# Substitutions in a nanobody designed against a Malassezia COX assembly protein

The nanobody covered a largely helical surface of the COX assembly mitochondrial protein from Malassezia, running from a charged stretch across a hydrophobic patch to a loop. All structures were predicted, and each outcome reflects a comparison of computed interfaces rather than a measurement.

Target sequence: MSSTSQQVLSNREYDTLVKEKRLEAYKKCDPIVQEFVACTKEYMLSVGWACKEQSQKMRECLHQYMNPESLLEAEKEYLRTHRKLARTS

Starting nanobody: QVQLVESGGGLVQAGGSLRLSCAASGAVARFASMTWFRQAPGKEREFVAAVDLLDGSTTYLPSVKGRFTISRDNAKNTVYLQMSSLKPEDTAVYYCGGSEYPPAPGPGFYDYWGQGTQVTVSS

The predicted pose of the binder on its target:
């Protein structure tokens, strides 16, 4: 006798999780994000090259919290705290 | 996979109005901004408007400010561009774009694009 059931998030749950991780990342990276935003307001028409360094710093910081491994870890934690799945036959 | 689909373009007389729509579908939960750009023949793609999906703030090209309004419907993952007081120089293909990052007025900051919708303003 064996179980073949698996725990997965619904599309709605996954979308909510991603949005929550996005907010956490922005909070952790707030100073760097604000430097980029300020740059874009100052150099509106030349932003593509004038704000390139600020964009790169921001993307690197946000990726630290939004990389696939971090998202997978958050997904596993969500399942652990919100799901006590019974084995199904 | 992400799809952005623009609609609402057409031919309109100067002084008239149009409302463009951009429906976003697929894996769009990561988006933090959406934008409208336009491209006239022989010109580079020009920033028109953007909305920050996290705080709702908007930014506009100065020449369209007061005439165009960007807005969104989060329940439908749809962004709109209400255009009024249209001028012949607004004639262009209008493109919707999306990004995981804050809005910026440069096309290189957006990773997803629709196919565009033609807007033609006759004098």
């Amino acid at each position: 006798m064996s179980s073949t059931s698996q725990q997965v998030l619904s599309n709605r749950e996954y979308d909510t999780l991603v949005k929550e991780k996005r907010l956490e990342a922005y909070k952790k990276c707030d100073p760097i994000v604000q430097e980029f935003v300020a740059c874009t307001k100052e150099y509106m028409l030349s932003v593509g090259w004038a704000c390139k360094e600020q964009s790169q710093k921001m993307r690197e910081c946000l990726h630290q919290y939004m990389n696939p491994e971090s998202l997978l870890e958050a997904e596993k934690e969500y399942l652990r705290t919100h799901r006590k799945l019974a084995r199904t036959s | 996979q992400v799809q952005l689909v623009e609609s609402g373009g057409g031919l309109v007389q100067a002084g008239g109005s149009l409302r463009l729509s951009c429906a976003a579908s697929g894996a769009v939960a990561r988006f933090a901004s959406m934008t409208w750009f336009r491209q006239a023949p022989g010109k580079e793609r020009e920033f028109v408007a953007a909305v920050d999906l996290l705080d709702g703030s908007t930014t506009y090209l100065p020449s369209v400010k007061g005439r165009f309004t960007i807005s969104r419907d989060n329940a439908k993952n749809t962004v709109y561009l209400q255009m009024s007081s249209l001028k012949p120089e607004d004639t262009a293909v209008y493109y919707c774009g999306g990004s995981e990052y804050p809005p910026a007025p440069g096309p290189g900051f957006y990773d997803y694009w629709g196919q565009g919708t033609q807007v033609t303003v006759s004098s």

Residues are numbered sequentially along each chain, without an antibody numbering scheme. Initially, CDR1 lay against target D15, V18 and K19, CDR2 against target R22 and Y26, and CDR3 across the patch around target F36 and M58. The framework reached target M44. Every substitution was made in the binder, on the best design so far, called the parent.

## A104I

With A104I in CDR3, the modelled interface deteriorated sharply. The alanine had rested against target F36, and the variant could not be placed reliably. A branched side chain may have been too bulky here.

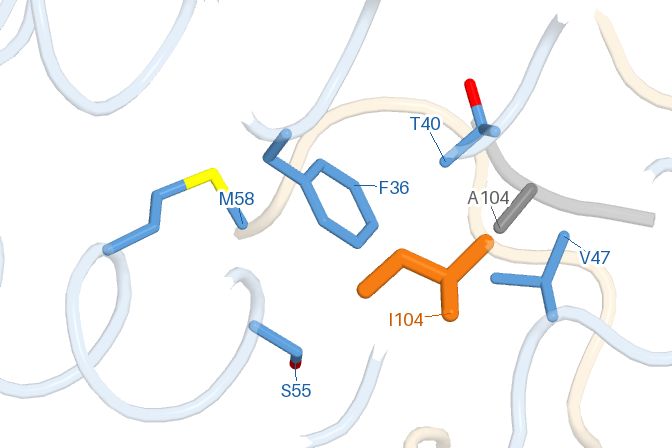
A104I near target F36, T40 and M58, with the old side chain gray, the new one orange and target residues blue. Throughout, dashed lines are the polar contacts of just the one model drawn; the discussion ignores those that don't recur across predictions.

## Y101G+F109V

Y101G+F109V gave a large predicted loss. Binder Y101 had contacted target M58, R59 and L62, while binder F109 met target F36, V47, G48 and S55. Without these CDR3 rings, no dependable binding mode emerged, plausibly because so much nonpolar surface was removed.

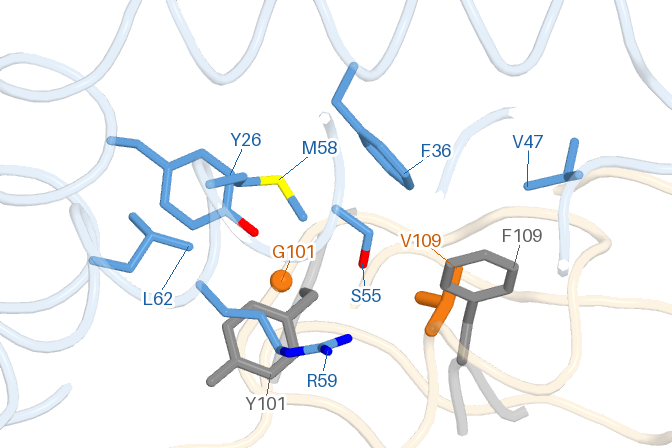
Y101G+F109V with target F36, V47, M58, R59 and L62.

## A29P

A29P in CDR1 scored far below the parent. The alanine had nestled among target D15, V18 and K19, whereas the variant's placement was uncertain. Proline restricts the backbone and lacks an amide hydrogen, either of which could have disturbed the loop.

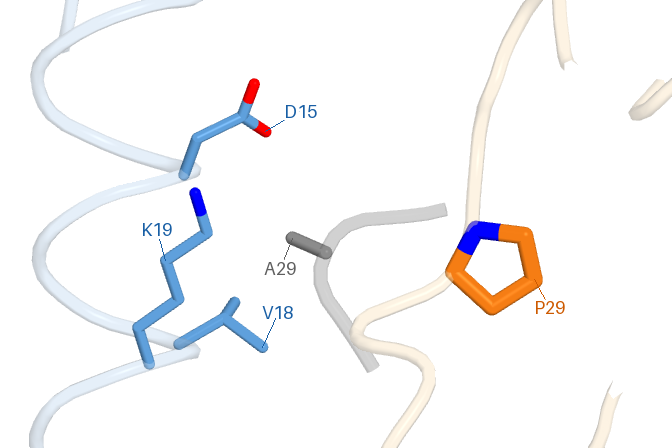
A29P, superimposed on the parent's pose, with target D15, V18 and K19.

## L54N

L54N in CDR2 improved the modelled interface. Leucine had lain against target R22 and Y26. Asparagine instead hydrogen-bonded to R22 and contacted target L23, while binder A32 gained contact with Y26. A small amide able to accept a hydrogen bond probably suited the neighbouring arginine better. This design became the parent.

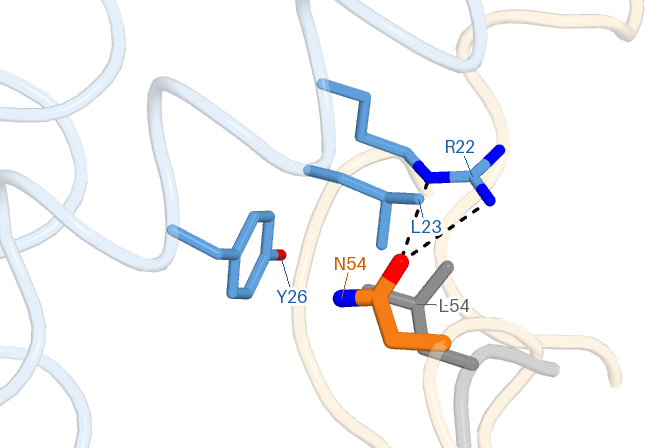
L54N with target R22, L23 and Y26.

## E100A

E100A in CDR3 produced a predicted loss. The backbone hydrogen bond from this position to target Y26 disappeared, leaving only slight contact. Binder A29 also lost target K19, and binder R30 its side-chain contacts with target V18 and M66. The glutamate side chain may therefore have helped position the loops indirectly.

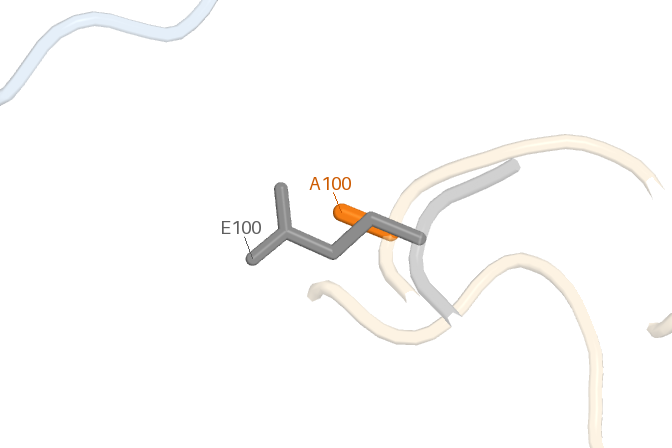
E100A, with no target residue close enough to be drawn.

## A29P+F109Y

The modelled interface deteriorated greatly with A29P+F109Y, and the binder had no reliable position. In the parent, binder A29 made a backbone hydrogen bond to target R22 alongside its other contacts, and binder F109 met target F36, V47 and G48. The proline might have sufficed for the loss, given its earlier result, so the tyrosine could not be judged.

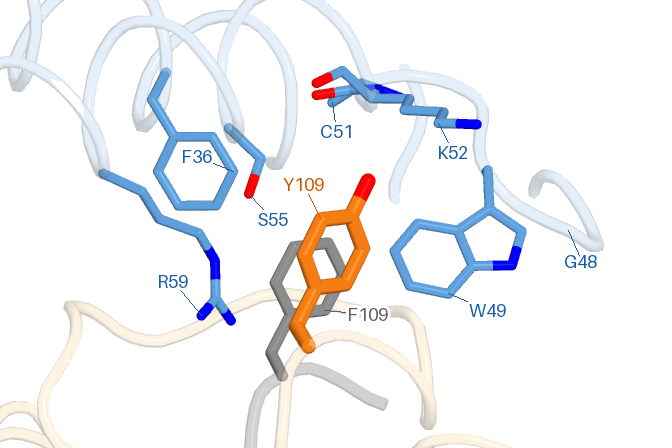
F109Y with target F36, G48, W49 and S55.

## F109V

F109V alone scored below the parent. Where phenylalanine had reached target F36, V47 and G48, valine only grazed F36. It was probably too short to cover this surface.

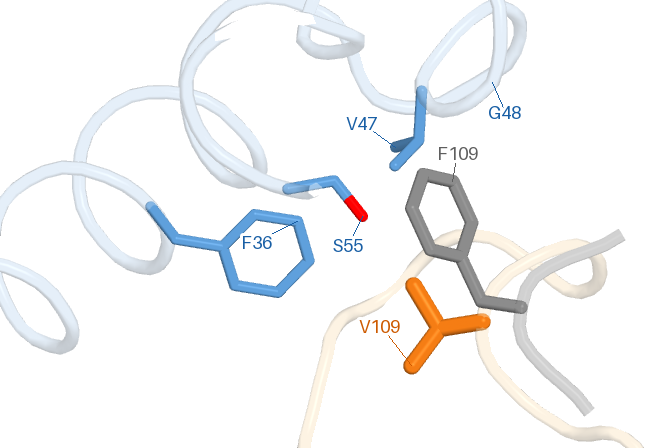
F109V with target F36, V47, G48 and S55.

## G106W+F109L

G106W+F109L brought a predicted gain. Binder G106 had scarcely reached target V47. Tryptophan lay against target T40, Y43, A50 and C51 and hydrogen-bonded to the backbone of target S46 and G48. Leucine exchanged the contacts of binder F109 for target W49.

The indole, with its broad face and hydrogen-bond donor, appeared well matched to the target loop, although neither substitution was tested alone. Both were carried forward with N54 as the new parent.

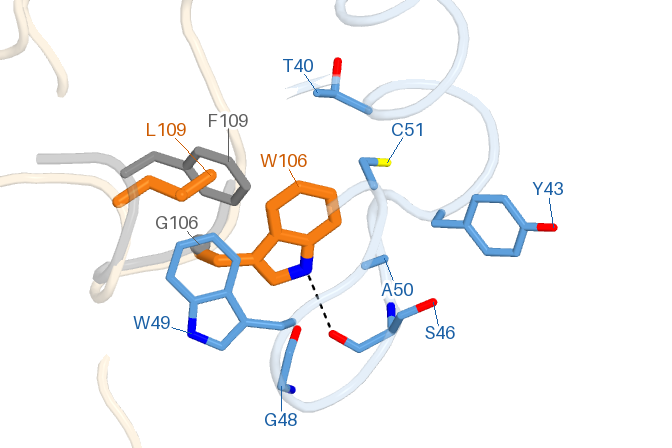
G106W+F109L with target T40, Y43, S46, G48, W49, A50 and C51.

## A29S+F31I

With A29S+F31I in CDR1, the modelled interface deteriorated. Serine kept the alanine's contacts and added a hydrogen bond to the backbone of target D15. However, isoleucine lost the backbone hydrogen bond that binder F31 had made to target R22, and binder R30 lost side-chain contact with target M66. These losses may have outweighed the new bond.

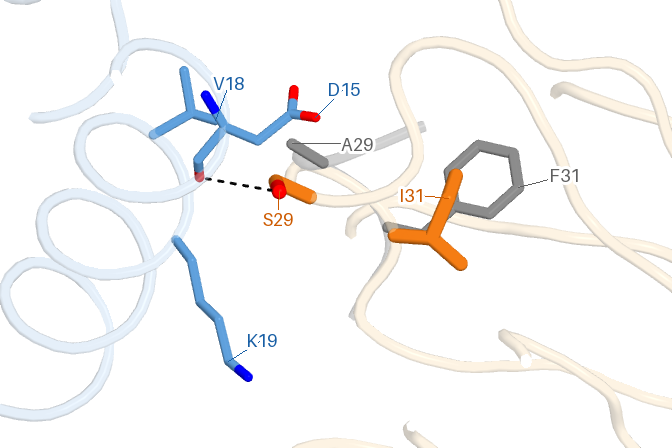
A29S+F31I with target D15, V18 and K19.

## W106F+L109F

W106F+L109F scored far below the parent. Binder F106 retained target Y43, A50 and C51 but lost T40 and the hydrogen bonds to the loop, consistent with phenylalanine lacking a side-chain donor. Binder F109 traded target W49 for F36 and a backbone hydrogen bond to R59. Binder P105 picked up target T40, but CDR1 lost contacts with target K19, Y26 and M66, so the changes extended well beyond either substitution.

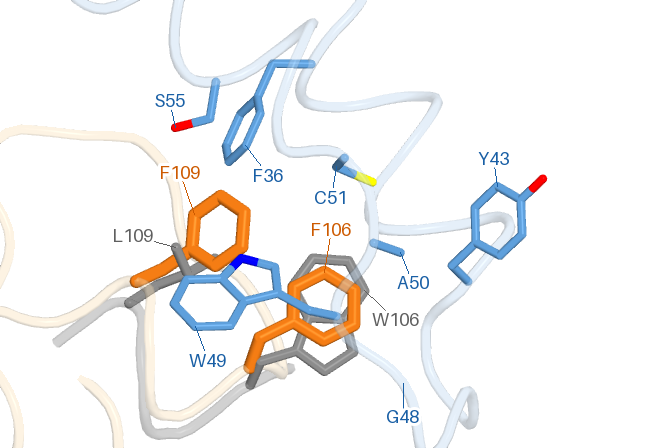
W106F+L109F with target F36, Y43, G48, W49, A50 and C51.

## L109K

A predicted loss followed L109K. The leucine's contact with target W49 disappeared, and the lysine lay near target R59. Repulsion between these positive charges probably compounded the loss of hydrophobic contact.

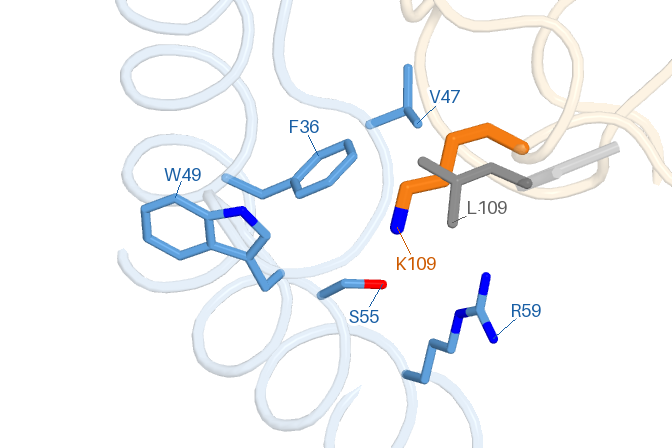
L109K with target F36, W49 and R59.

## A32S+L53R

A32S+L53R caused a large predicted loss. In CDR1, serine replaced the alanine's nonpolar contact with target Y26 by a hydrogen bond. In CDR2, leucine had only brushed target R22, and arginine brought a like charge beside it. Binder N54 lost target L23, and binder W106 lost target Y43. Repulsion was a plausible cause, but the serine's effect was not separated.

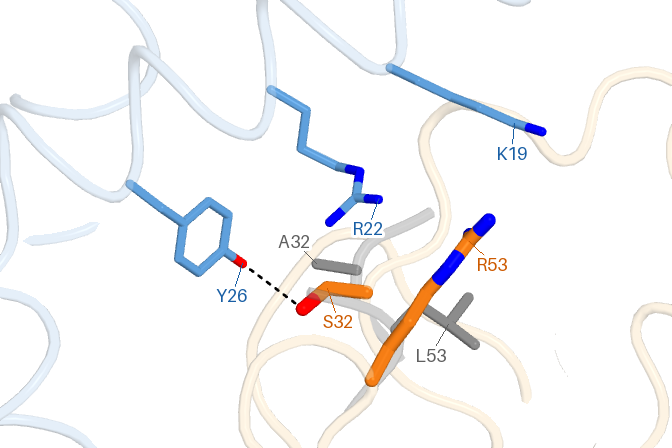
A32S+L53R with target K19, R22 and Y26.

## R30Y+L109E

R30Y+L109E scored below the parent. Like binder R30, the tyrosine contacted target V18 and M66. It added target L71 and a hydrogen bond to target Y14, but lost the arginine's bond to the M66 backbone. Glutamate gave up target W49 for a hydrogen bond to S55 and a salt bridge with R59. These apparently favourable new contacts left the result largely unexplained.

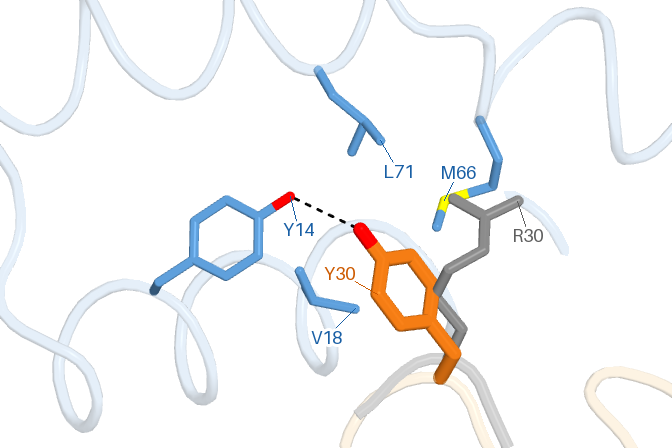
R30Y with target Y14, V18, M66 and L71.

## A29S+R30S

The modelled interface deteriorated markedly with A29S+R30S. Binder S29 hydrogen-bonded to target D15 and kept the backbone bond to R22, but lost V18 and K19. Binder S30 only skimmed target V18 and R22, probably being too short to reach M66 as arginine had. Binder W106 also lost target Y43.

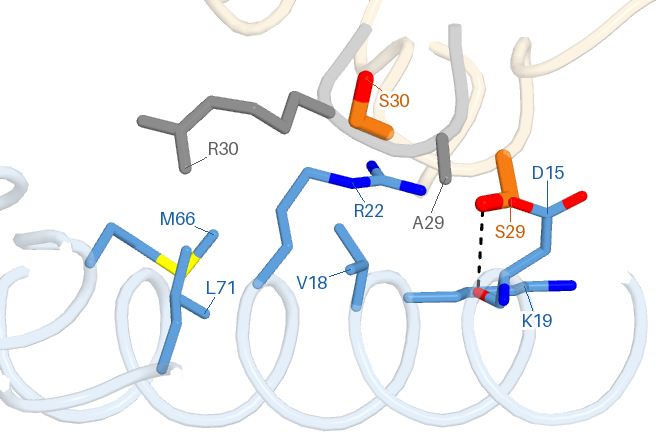
A29S+R30S with target D15, V18, K19, R22 and M66.

## E100Y

E100Y gave a large predicted loss. Tyrosine made only marginal contact with target R22 and Y26, the backbone hydrogen bond to Y26 vanished, and binder W106 lost target Y43. Both a smaller and a larger residue had now removed that bond, suggesting that glutamate supported the local CDR3 conformation.

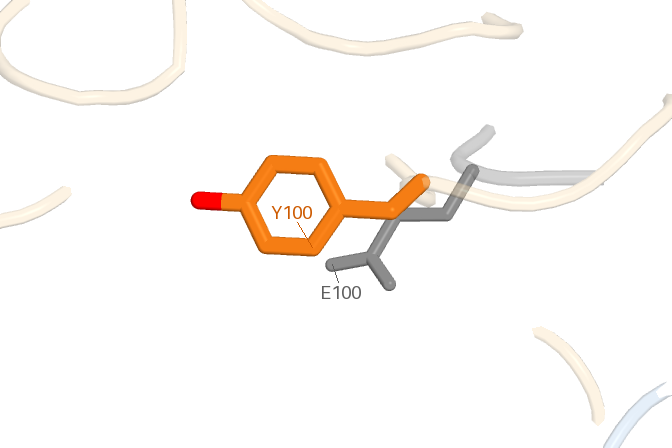
E100Y, with no target residue near enough to be shown.

## N54L+Y101D

N54L+Y101D scored well below the parent, a large predicted loss. Leucine contacted target R22, L23 and Y26 but gave up the hydrogen bond to R22, reversing the earlier favourable substitution. Aspartate retained target M58 and R59 and formed a salt bridge with the latter, but lost the tyrosine's contact with target L62. Either substitution could have contributed.

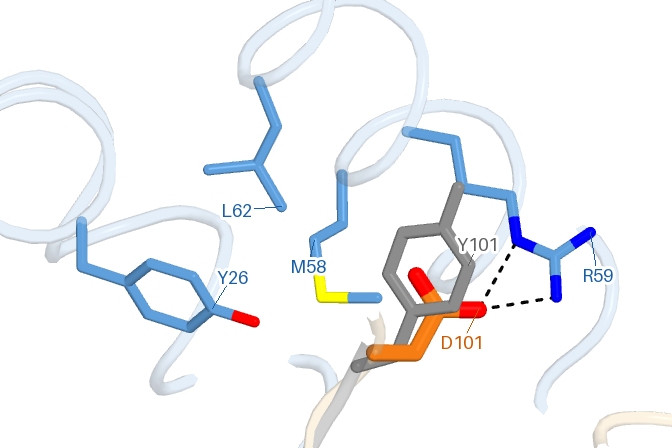
Y101D with target Y26, M58, R59 and L62.

## A32V+L53W

With A32V+L53W, the modelled interface deteriorated steeply. Valine kept the alanine's contact with target Y26 and added R22, while tryptophan, like leucine, hardly reached R22. Binder N54 lost both its hydrogen bond to R22 and its contact with target L23, suggesting that the added bulk displaced it.

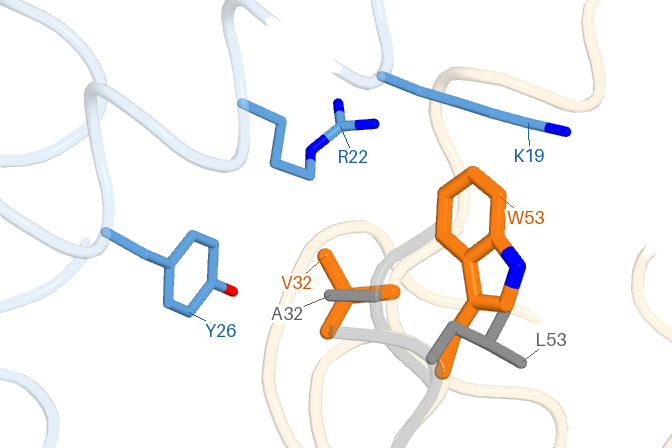
A32V+L53W with target K19, R22 and Y26.

## Final design

The best design carried L54N+G106W+F109L. It scored far above the starting nanobody, and its interface was predicted with confidence.

Final sequence: QVQLVESGGGLVQAGGSLRLSCAASGAVARFASMTWFRQAPGKEREFVAAVDLNDGSTTYLPSVKGRFTISRDNAKNTVYLQMSSLKPEDTAVYYCGGSEYPPAPWPGLYDYWGQGTQVTVSS

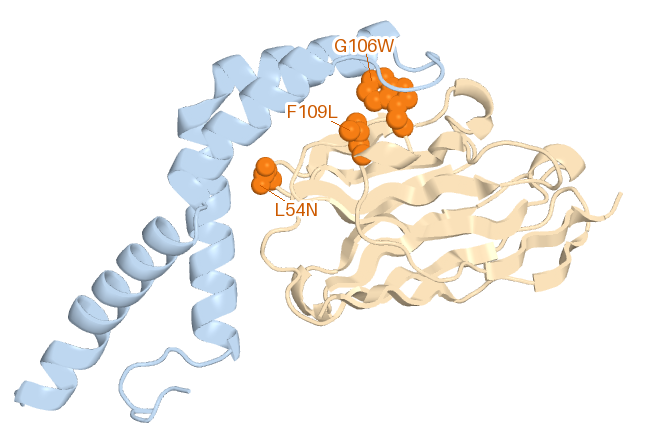
The final complex, with the target pale blue, the binder pale orange and side chains that differ from the start as orange spheres.

## What the predictions favoured

On the target's charged stretch, the predictions favoured a compact, partly polar fit. Binder N54 and the backbones of A29 and F31 hydrogen-bonded to target R22. Alanine was retained at binder positions 29 and 32, while the long R30 reached target V18 and M66. Binder E100 was preferred to alanine or tyrosine and kept its backbone bond to target Y26.

The hydrophobic patch and loop favoured aromatic and nonpolar side chains. Binder Y101 and P102 covered the patch around target F36, M58 and L62, and binder F47 and P105 met target M44. The best design paired a large ring bearing a hydrogen-bond donor, W106, against the target loop with the nonpolar L109 against target W49.

The predictions disfavoured proline at binder position 29, isoleucine at 104, and valine or lysine at 109. Designs that added bulk at binder positions 32 and 53 together, or positive charge beside target R22 or R59, also scored lower. New hydrogen bonds and salt bridges did not ensure a predicted gain when existing contacts were lost.